Biochemist: The target is a group-specific protein from Bacteroidota, possibly just one domain of it, and the design is a 64-residue minibinder.

Target sequence: MTEEHKIQLQQKKQVQLKQKILSWFPYWLPIFNAVIELKKSCSFEYFECVKPTDYLFLDAAVKQMKLGKNIPSESIKISEHYYVHDKMKEHYPSNLAMRYLPTLSHPEVYETDTALMLAKAAETLFIKHEEEVFLFYTKFTPVLRVPFSSIALVKEEEIMHPEDLCIMAIDGSWLIFRSLENEWTWGYRNS

Starting binder: MEDMSLEELKEMFEETYEEYEDIREEMHAAGPKNFKKLMEYKKELRELKRLLEKIYALIQKKLQ

Co-folded model of the target and the binder:
């Protein structure tokens, strides 16, 4: 395979990944907007398929994020690696080979009421109302750094998703995981 | 199911996993716009996940 062909394949792969990322914006934008309305600091971390020079993607993403709001440019961090996702998988390894499903100390519980489960997890993990956390899905999505309390403000229709939902301490000390099957588990690192 | 041979369990696991992946792909293709249908897919996937876990545990027990 020529170097020219390798570059063309890489470019097509990047376009497909960017299209996937853009298709997910409707499901996490309400959380991002809720944080903006609370005037809390937030950041948007991205991974390998998006570079600072991806002007078309960044312009499209910014236009979708701007529902009448200004987003500081320093709130957008673009990474070539799954830094937050990699940290989660390192600290909370999966016991199953067929897909990532971390085993945590709190047994899996089926529940569709997100606010209820967040309240129970916060009580168990001693999460403070204003504590900043990482909020993300396991595939091809941004990582938001948001106040924990802001997540409960999002409607179920807007946070419910066909992928796993992850909420992790900034330092990685605990994880709340809602599988795509809507089963909730949580726990401290190494417990 | 506890009386099944290791080979029968492996076969059942593979068949169940194929069904799980087919439904997961259907859910992804339909997207999250239809909340009721999304929750129906999630219920079906949850049932298959439990079955896969049971089969996997039995396979591991027979490998001991």
């Amino acid at each position: 395979m020529t170097e020219e062909h390798k570059i063309q394949l890489q470019q097509k792969k990047q376009v497909q990944l960017k299209q996937k990322i853009l298709s997910w914006f409707p499901y996490w934008l309400p959380i991002f907007n809720a944080v903006i309305e609370l005037k809390k600091s937030c950041s948007f971390e991205y991974f390998e398929c998006v570079k600072p020079t991806d002007y078309l993607f960044l312009d499209a993403a910014v236009k979708q994020m701007k529902l009448g709001k200004n987003i500081p440019s320093e709130s957008i961090k673009i990474s070539e690696h799954y830094y937050v996702h990699d940290k989660m998988k390192e600290h909370y390894p999966s016991n199953l080979a067929m897909r990532y499903l971390p085993t945590l100390s709190h047994p899996e519980v089926y529940e569709t009421d997100t606010a209820l489960m967040l309240a129970k997890a916060a009580e168990t993990l001693f999460i403070k109302h204003e504590e900043e956390v990482f909020l993300f899905y396991t595939k091809f999505t941004p990582v938001l750094r948001v106040p924990f309390s802001s997540i409960a403000l999002v409607k179920e229709e807007e946070i419910m998703h066909p992928e796993d939902l992850c909420i992790m301490a900034i330092d990685g000390s605990w994880l709340i995981f809602r599988s795509l099957e809507n089963e909730w588990t949580w726990g401290y690192r190494n417990s | 199911m506890e009386d099944m041979s290791l080979e029968e369990l492996k076969e059942m696991f593979e068949e169940t996993y194929e069904e799980y992946e087919d439904i997961r792909e259907e859910m992804h293709a339909a997207g999250p716009k239809n909340f009721k249908k999304l929750m129906e897919y999630k219920k079906e996937l949850r049932e298959l996940k439990r079955l896969l876990e049971k089969i996997y545990a039995l396979i591991q027990k027979k490998l001991q």

Where do they meet?

Structural biologist: Two binder helices lie across a site made mostly of loops, where the target mixes hydrophobic residues, such as Met98 and Met160, with glutamates 108, 181 and 183. All the structures and binding effects we discuss are computed, not measured.

Biochemist: Explain what Arg24Tyr/Arg46Tyr does to binding.

Structural biologist: It enhances predicted binding. On helix 1, binder Arg24 sits near the target's like-charged Lys139. Tyrosine instead hydrogen-bonds to Lys139 and Glu163, still touching Leu180. On helix 2, Tyr46 keeps the arginine's contacts with target Tyr110 and Glu183, but not Glu181. Relieved repulsion may help, though neither edit is tested alone. This becomes the parent sequence.

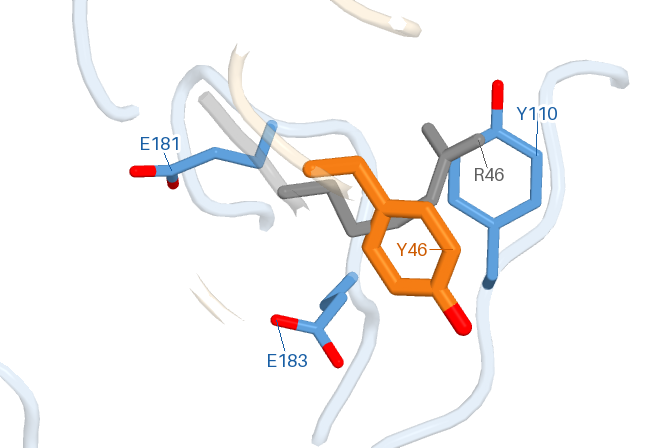
Arg46Tyr is shown with the old side chain gray, the new one orange, and target Tyr110, Glu181 and Glu183 blue. Throughout, dashed lines are the polar contacts of just the one model drawn; the description keeps to bonds found in a majority of the models.

Biochemist: How would you describe the impact of Tyr24Glu/Met39Leu?

Structural biologist: Negligible, by prediction. Binder Glu24 loses the tyrosine's hydrogen bonds, and Leu39 keeps target Met160 but lets go of Thr112. New packing elsewhere, including binder Met27 against target Leu180, may compensate. The parent sequence stays.

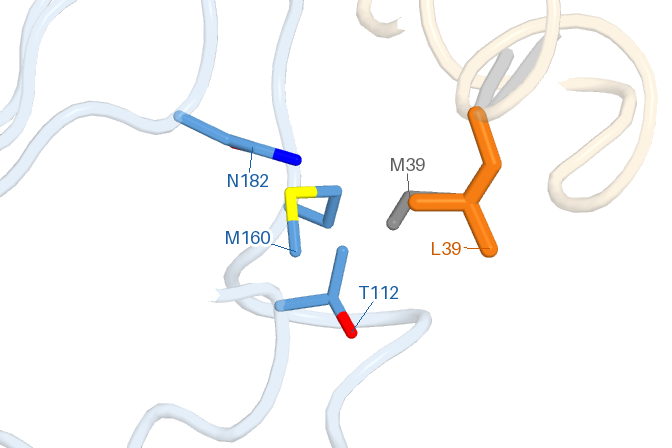
Met39Leu is shown with target Thr112, Met160 and Asn182.

Biochemist: What's the binding verdict on Leu38Met/Lys43Arg?

Structural biologist: Indifferent: no real change is expected, so neither edit is kept. Binder residue 38 trades target Pro162 for His161 while staying against Met160, and either long, basic side chain at 43 rests on target Tyr110.

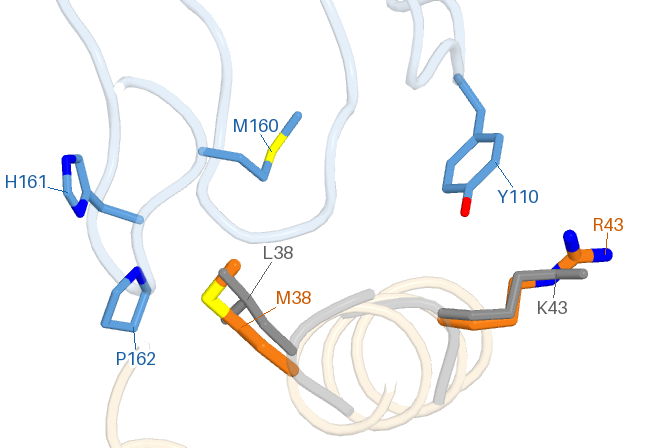
Leu38Met/Lys43Arg is shown with target Tyr110, Met160, His161 and Pro162.

Biochemist: Does the Lys42Leu/Tyr46Gly variant bind more tightly than the parent sequence?

Structural biologist: No, far less tightly in the prediction, and it is dropped. In the parent, Lys42 hydrogen-bonds to the target backbone at His161 and Leu180, and Tyr46 lies against target Tyr110 and Glu183. Leucine cannot make those bonds, and glycine has no side chain to pack. Either loss could matter, but the variant cannot be placed reliably, so its contacts are unknown.

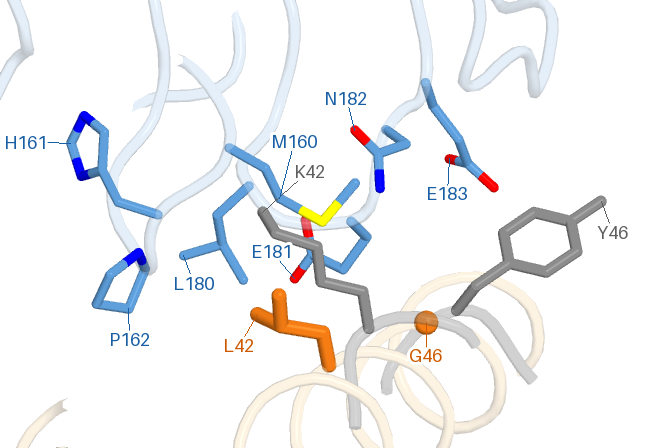
Lys42Leu/Tyr46Gly is shown with target residues including His161, Leu180 and Glu183.

Biochemist: How is the thermodynamic favorability of binding affected by Tyr17Asn/Phe35Leu/Lys49Arg?

Structural biologist: It goes down in the model, so the parent sequence stands. Binder Asn17 loses target Met98, and Leu35 loses Glu156. Binder Arg49 gains a hydrogen bond to target Ser179, but gives up the Glu108 salt bridge and approaches positive Arg99. The cost cannot be assigned to one edit.

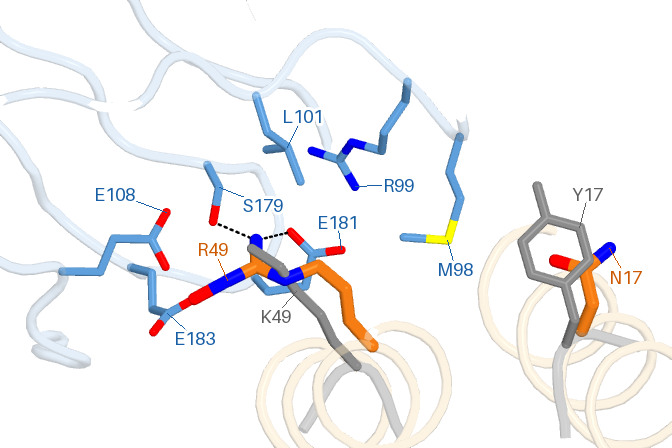
Tyr17Asn/Lys49Arg is shown with target residues including Met98, Arg99, Glu108 and Ser179.

Biochemist: Explain what Tyr20His/Arg50Lys/Ile55Ala does.

Structural biologist: It enhances computed binding. Binder His20 keeps the hydrogen bond to target Glu181, loses the one to Arg99, and settles against Met98. Where binder Arg50 only grazes target Glu183, lysine forms salt bridges with both Glu108 and Glu183, plausibly suiting that acidic patch. Binder residue 55 has no lasting contact either way. All three edits join the parent sequence.

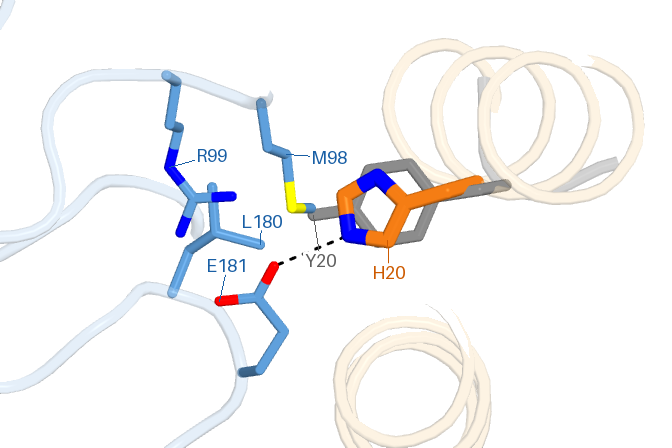
Tyr20His is shown with target Met98, Arg99, Leu180 and Glu181.

Biochemist: How would you describe the impact of Phe35Lys/Tyr46His/Glu53His?

Structural biologist: Strongly negative, the prediction suggests, and the edits are discarded. The parent's Phe35 covers target Glu156, Glu157 and Met160, its Tyr46 meets Tyr110, and its Glu53 lies near like charges. Losing large aromatic surfaces may outweigh any charge relief, but there is no dependable bound structure to check.

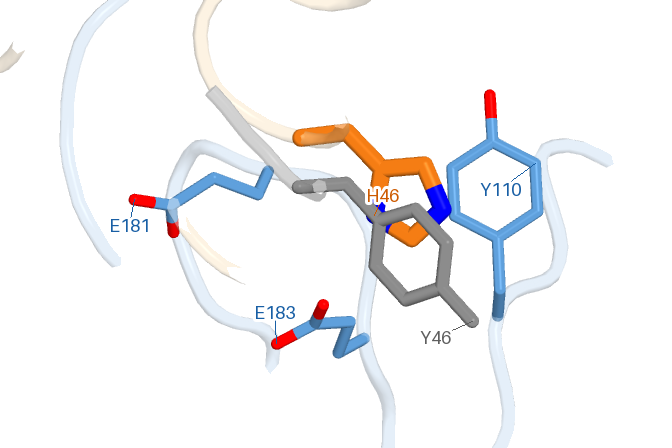
Tyr46His is shown with target Tyr110, Glu181 and Glu183.

Biochemist: What's the verdict on Lys50Arg/Glu53Val?

Structural biologist: Unfavorable: weaker predicted binding, so we keep the parent sequence. Binder Arg50 retains both salt bridges, while Val53 removes a negative charge near target Glu108 and Glu183 and just brushes Leu101. Those contacts don't explain the decline, though binder His20 and Lys49 both come away from target Met98.

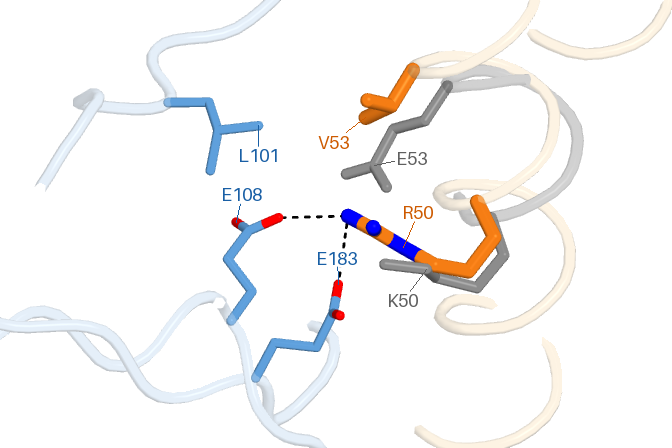
Lys50Arg/Glu53Val is shown with target Leu101, Glu108 and Glu183.

Biochemist: Does the His20Asp/Lys42Arg/Tyr56Trp variant bind more tightly?

Structural biologist: No, it is modelled as much weaker and is set aside. Binder Asp20 replaces a hydrogen bond to target Glu181 with likely repulsion. Binder Arg42 loses the backbone bond to target His161, though it gains a bond to Asn182. Tryptophan at 56 forfeits the tyrosine's hold on target Asn95, Leu96 and Ala97. Any of these could contribute.

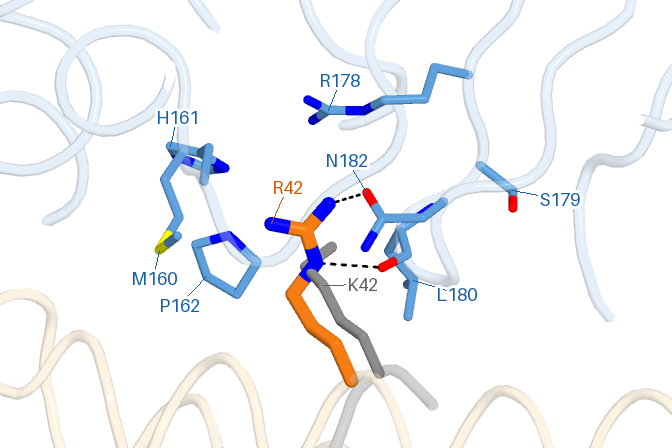
Lys42Arg is shown with target residues including His161, Arg178, Leu180 and Asn182.

Biochemist: How does Leu38Ile/Lys49Arg/Leu52Tyr affect the favorability of binding?

Structural biologist: It is predicted to go down, and nothing carries forward. Binder Ile38 loses target Pro162 and scarcely reaches Met160. Binder Arg49 adds a salt bridge to target Glu181, but leaves Met98 and nears Arg99. Binder Tyr52 also leaves Met98, hydrogen-bonding to Arg99. The new polar contacts may not repay the lost hydrophobic packing.

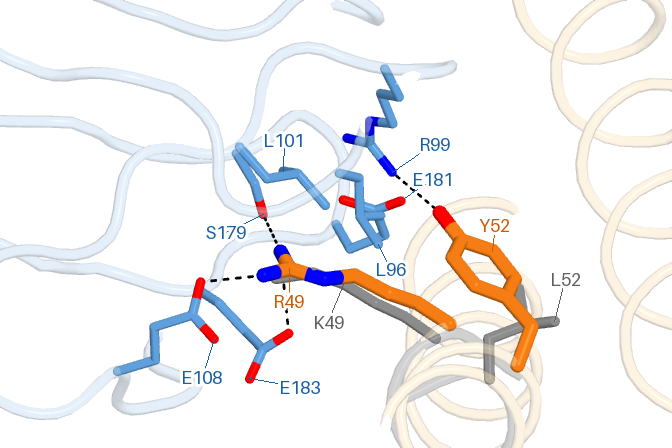
Lys49Arg/Leu52Tyr is shown with target residues including Arg99, Leu101 and Glu181.

Biochemist: Explain what Glu11Gln/Leu38Met does.

Structural biologist: It leaves expected binding about the same, and the parent sequence is retained. Neither residue at binder position 11 steadily engages the target. Binder Met38 keeps target Met160 and Pro162 and adds His161, so methionine again looks like an acceptable substitute.

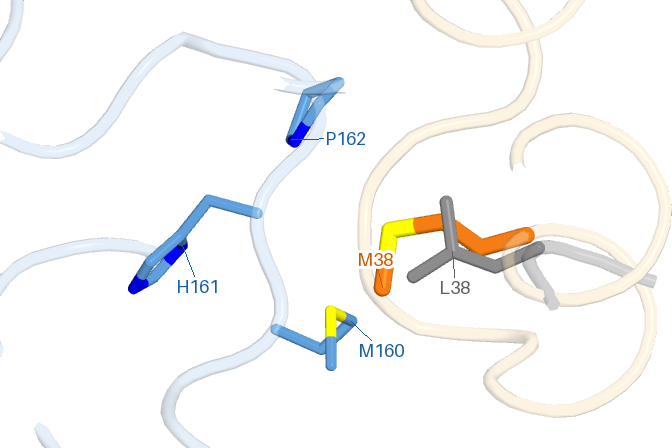
Leu38Met is shown with target Met160, His161 and Pro162.

Biochemist: What is the impact of Leu38Tyr/Glu53Arg?

Structural biologist: Very negative, as computed, so neither edit stays. Binder Arg53 turns repulsion into salt bridges with target Glu108 and Glu183, yet binder Lys49 loses Glu108 and Met98 while gaining a bridge to Glu181. Binder Tyr38 leaves target Met160 and bonds to the His161 backbone. Its bulk, or competition for the glutamates, may be responsible.

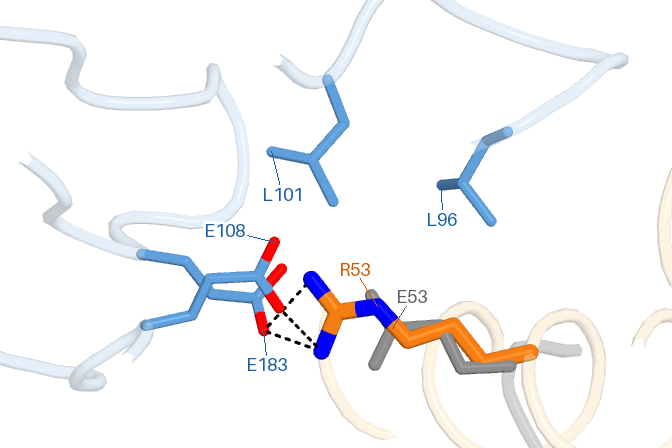
Glu53Arg is shown with target Leu96, Leu101, Glu108 and Glu183.

Biochemist: And the verdict on Phe35Leu/Lys49Tyr?

Structural biologist: Unfavorable: far weaker predicted binding, and the variant is dropped. Binder Leu35 keeps the phenylalanine's partners here. Binder Tyr49 still touches target Leu101 and Glu181, but loses Met98 and the salt bridges to Glu108 and Glu183. Neighboring Lys50 loses its bridge to target Glu108 too. Removing the charge at 49 seems the likelier cause, though it isn't isolated.

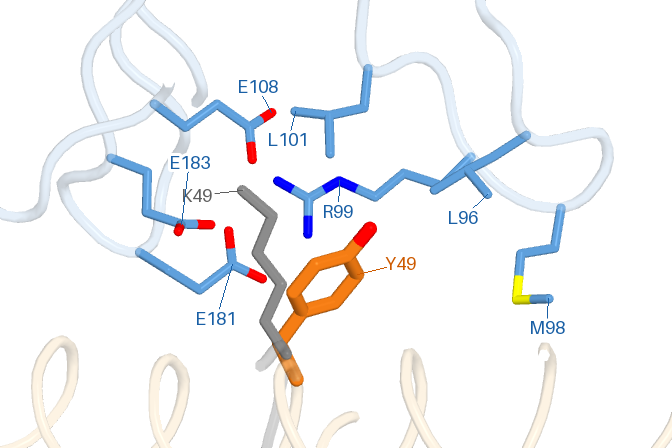
Lys49Tyr is shown with target residues including Met98, Glu108, Glu181 and Glu183.

Biochemist: Does the Lys42Arg/Tyr56Asn variant bind more tightly?

Structural biologist: No, less tightly according to the model, leaving the parent sequence in place. Binder Arg42 bonds to target Asn182 and the backbone of Met160 and Leu180, but again misses His161, perhaps because its broad tip fits differently from lysine's. Binder Asn56 retains only target Leu96, which could also matter.

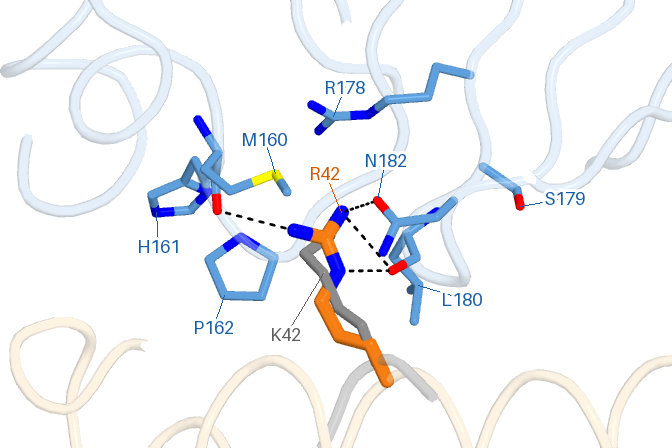
Lys42Arg is shown with target residues including Met160, His161, Leu180 and Asn182.

Biochemist: How is the favorability of binding affected by Tyr17Met/Tyr56Lys?

Structural biologist: It is essentially unaffected in the prediction, and the edits are not adopted. Binder Met17 loses target Met98, while Lys56 loses Asn95 and Ala97 and only skims Leu96. The contacts don't explain this tolerance, though both tyrosines may simply contribute little.

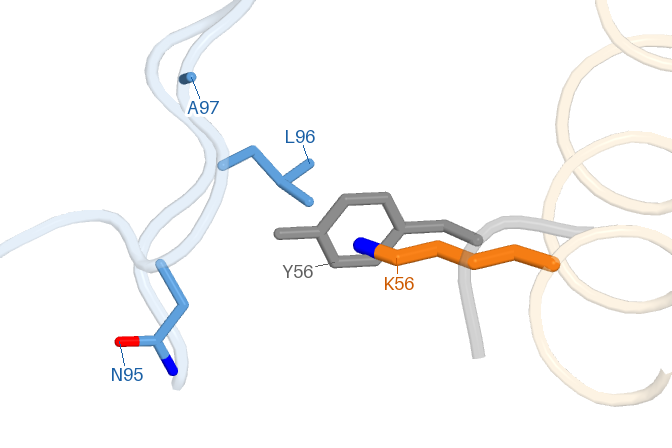
Tyr56Lys is shown with target Asn95, Leu96 and Ala97.

Biochemist: Which design comes out best overall?

Structural biologist: The one carrying Tyr20His/Arg24Tyr/Arg46Tyr/Arg50Lys/Ile55Ala. It has a confidently modelled interface and is predicted to bind better than the start.

Final binder: MEDMSLEELKEMFEETYEEHEDIYEEMHAAGPKNFKKLMEYKKELYELKKLLEKAYALIQKKLQ

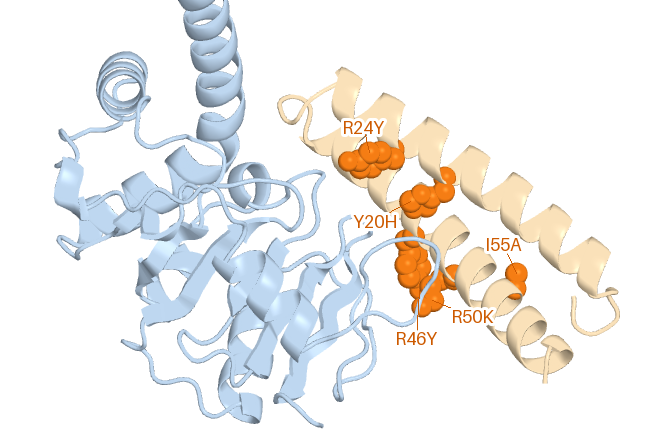
The final complex shows the target in pale blue and the binder in pale orange, with side chains that differ from the start as orange spheres.

Biochemist: So what does this target want from a binder?

Structural biologist: Since the edits come in groups, each preference is an inference. On helix 1, the predictions favor hydrogen-bonding rings: His20 by target Met98 and Glu181, and, less strictly, Tyr24 by Lys139 and Glu163. On helix 2, they favor lysine at 42 to reach the target backbone, and lysines at 49 and 50 to pair with target Glu108 and Glu183. For packing, they favor binder Tyr46 against target Tyr110, and Phe35 plus leucine or methionine at 38 over target Met160. Binder positions 17 and 56 tolerate some change.

They argue against replacing binder Lys42 or Lys49, even with arginine, putting an acid at 20, or trading hydrophobic packing for extra polar contacts. Even binder Glu53, despite its acidic neighbors on the target, is best left alone on this evidence, as every variant replacing it is predicted to bind more weakly.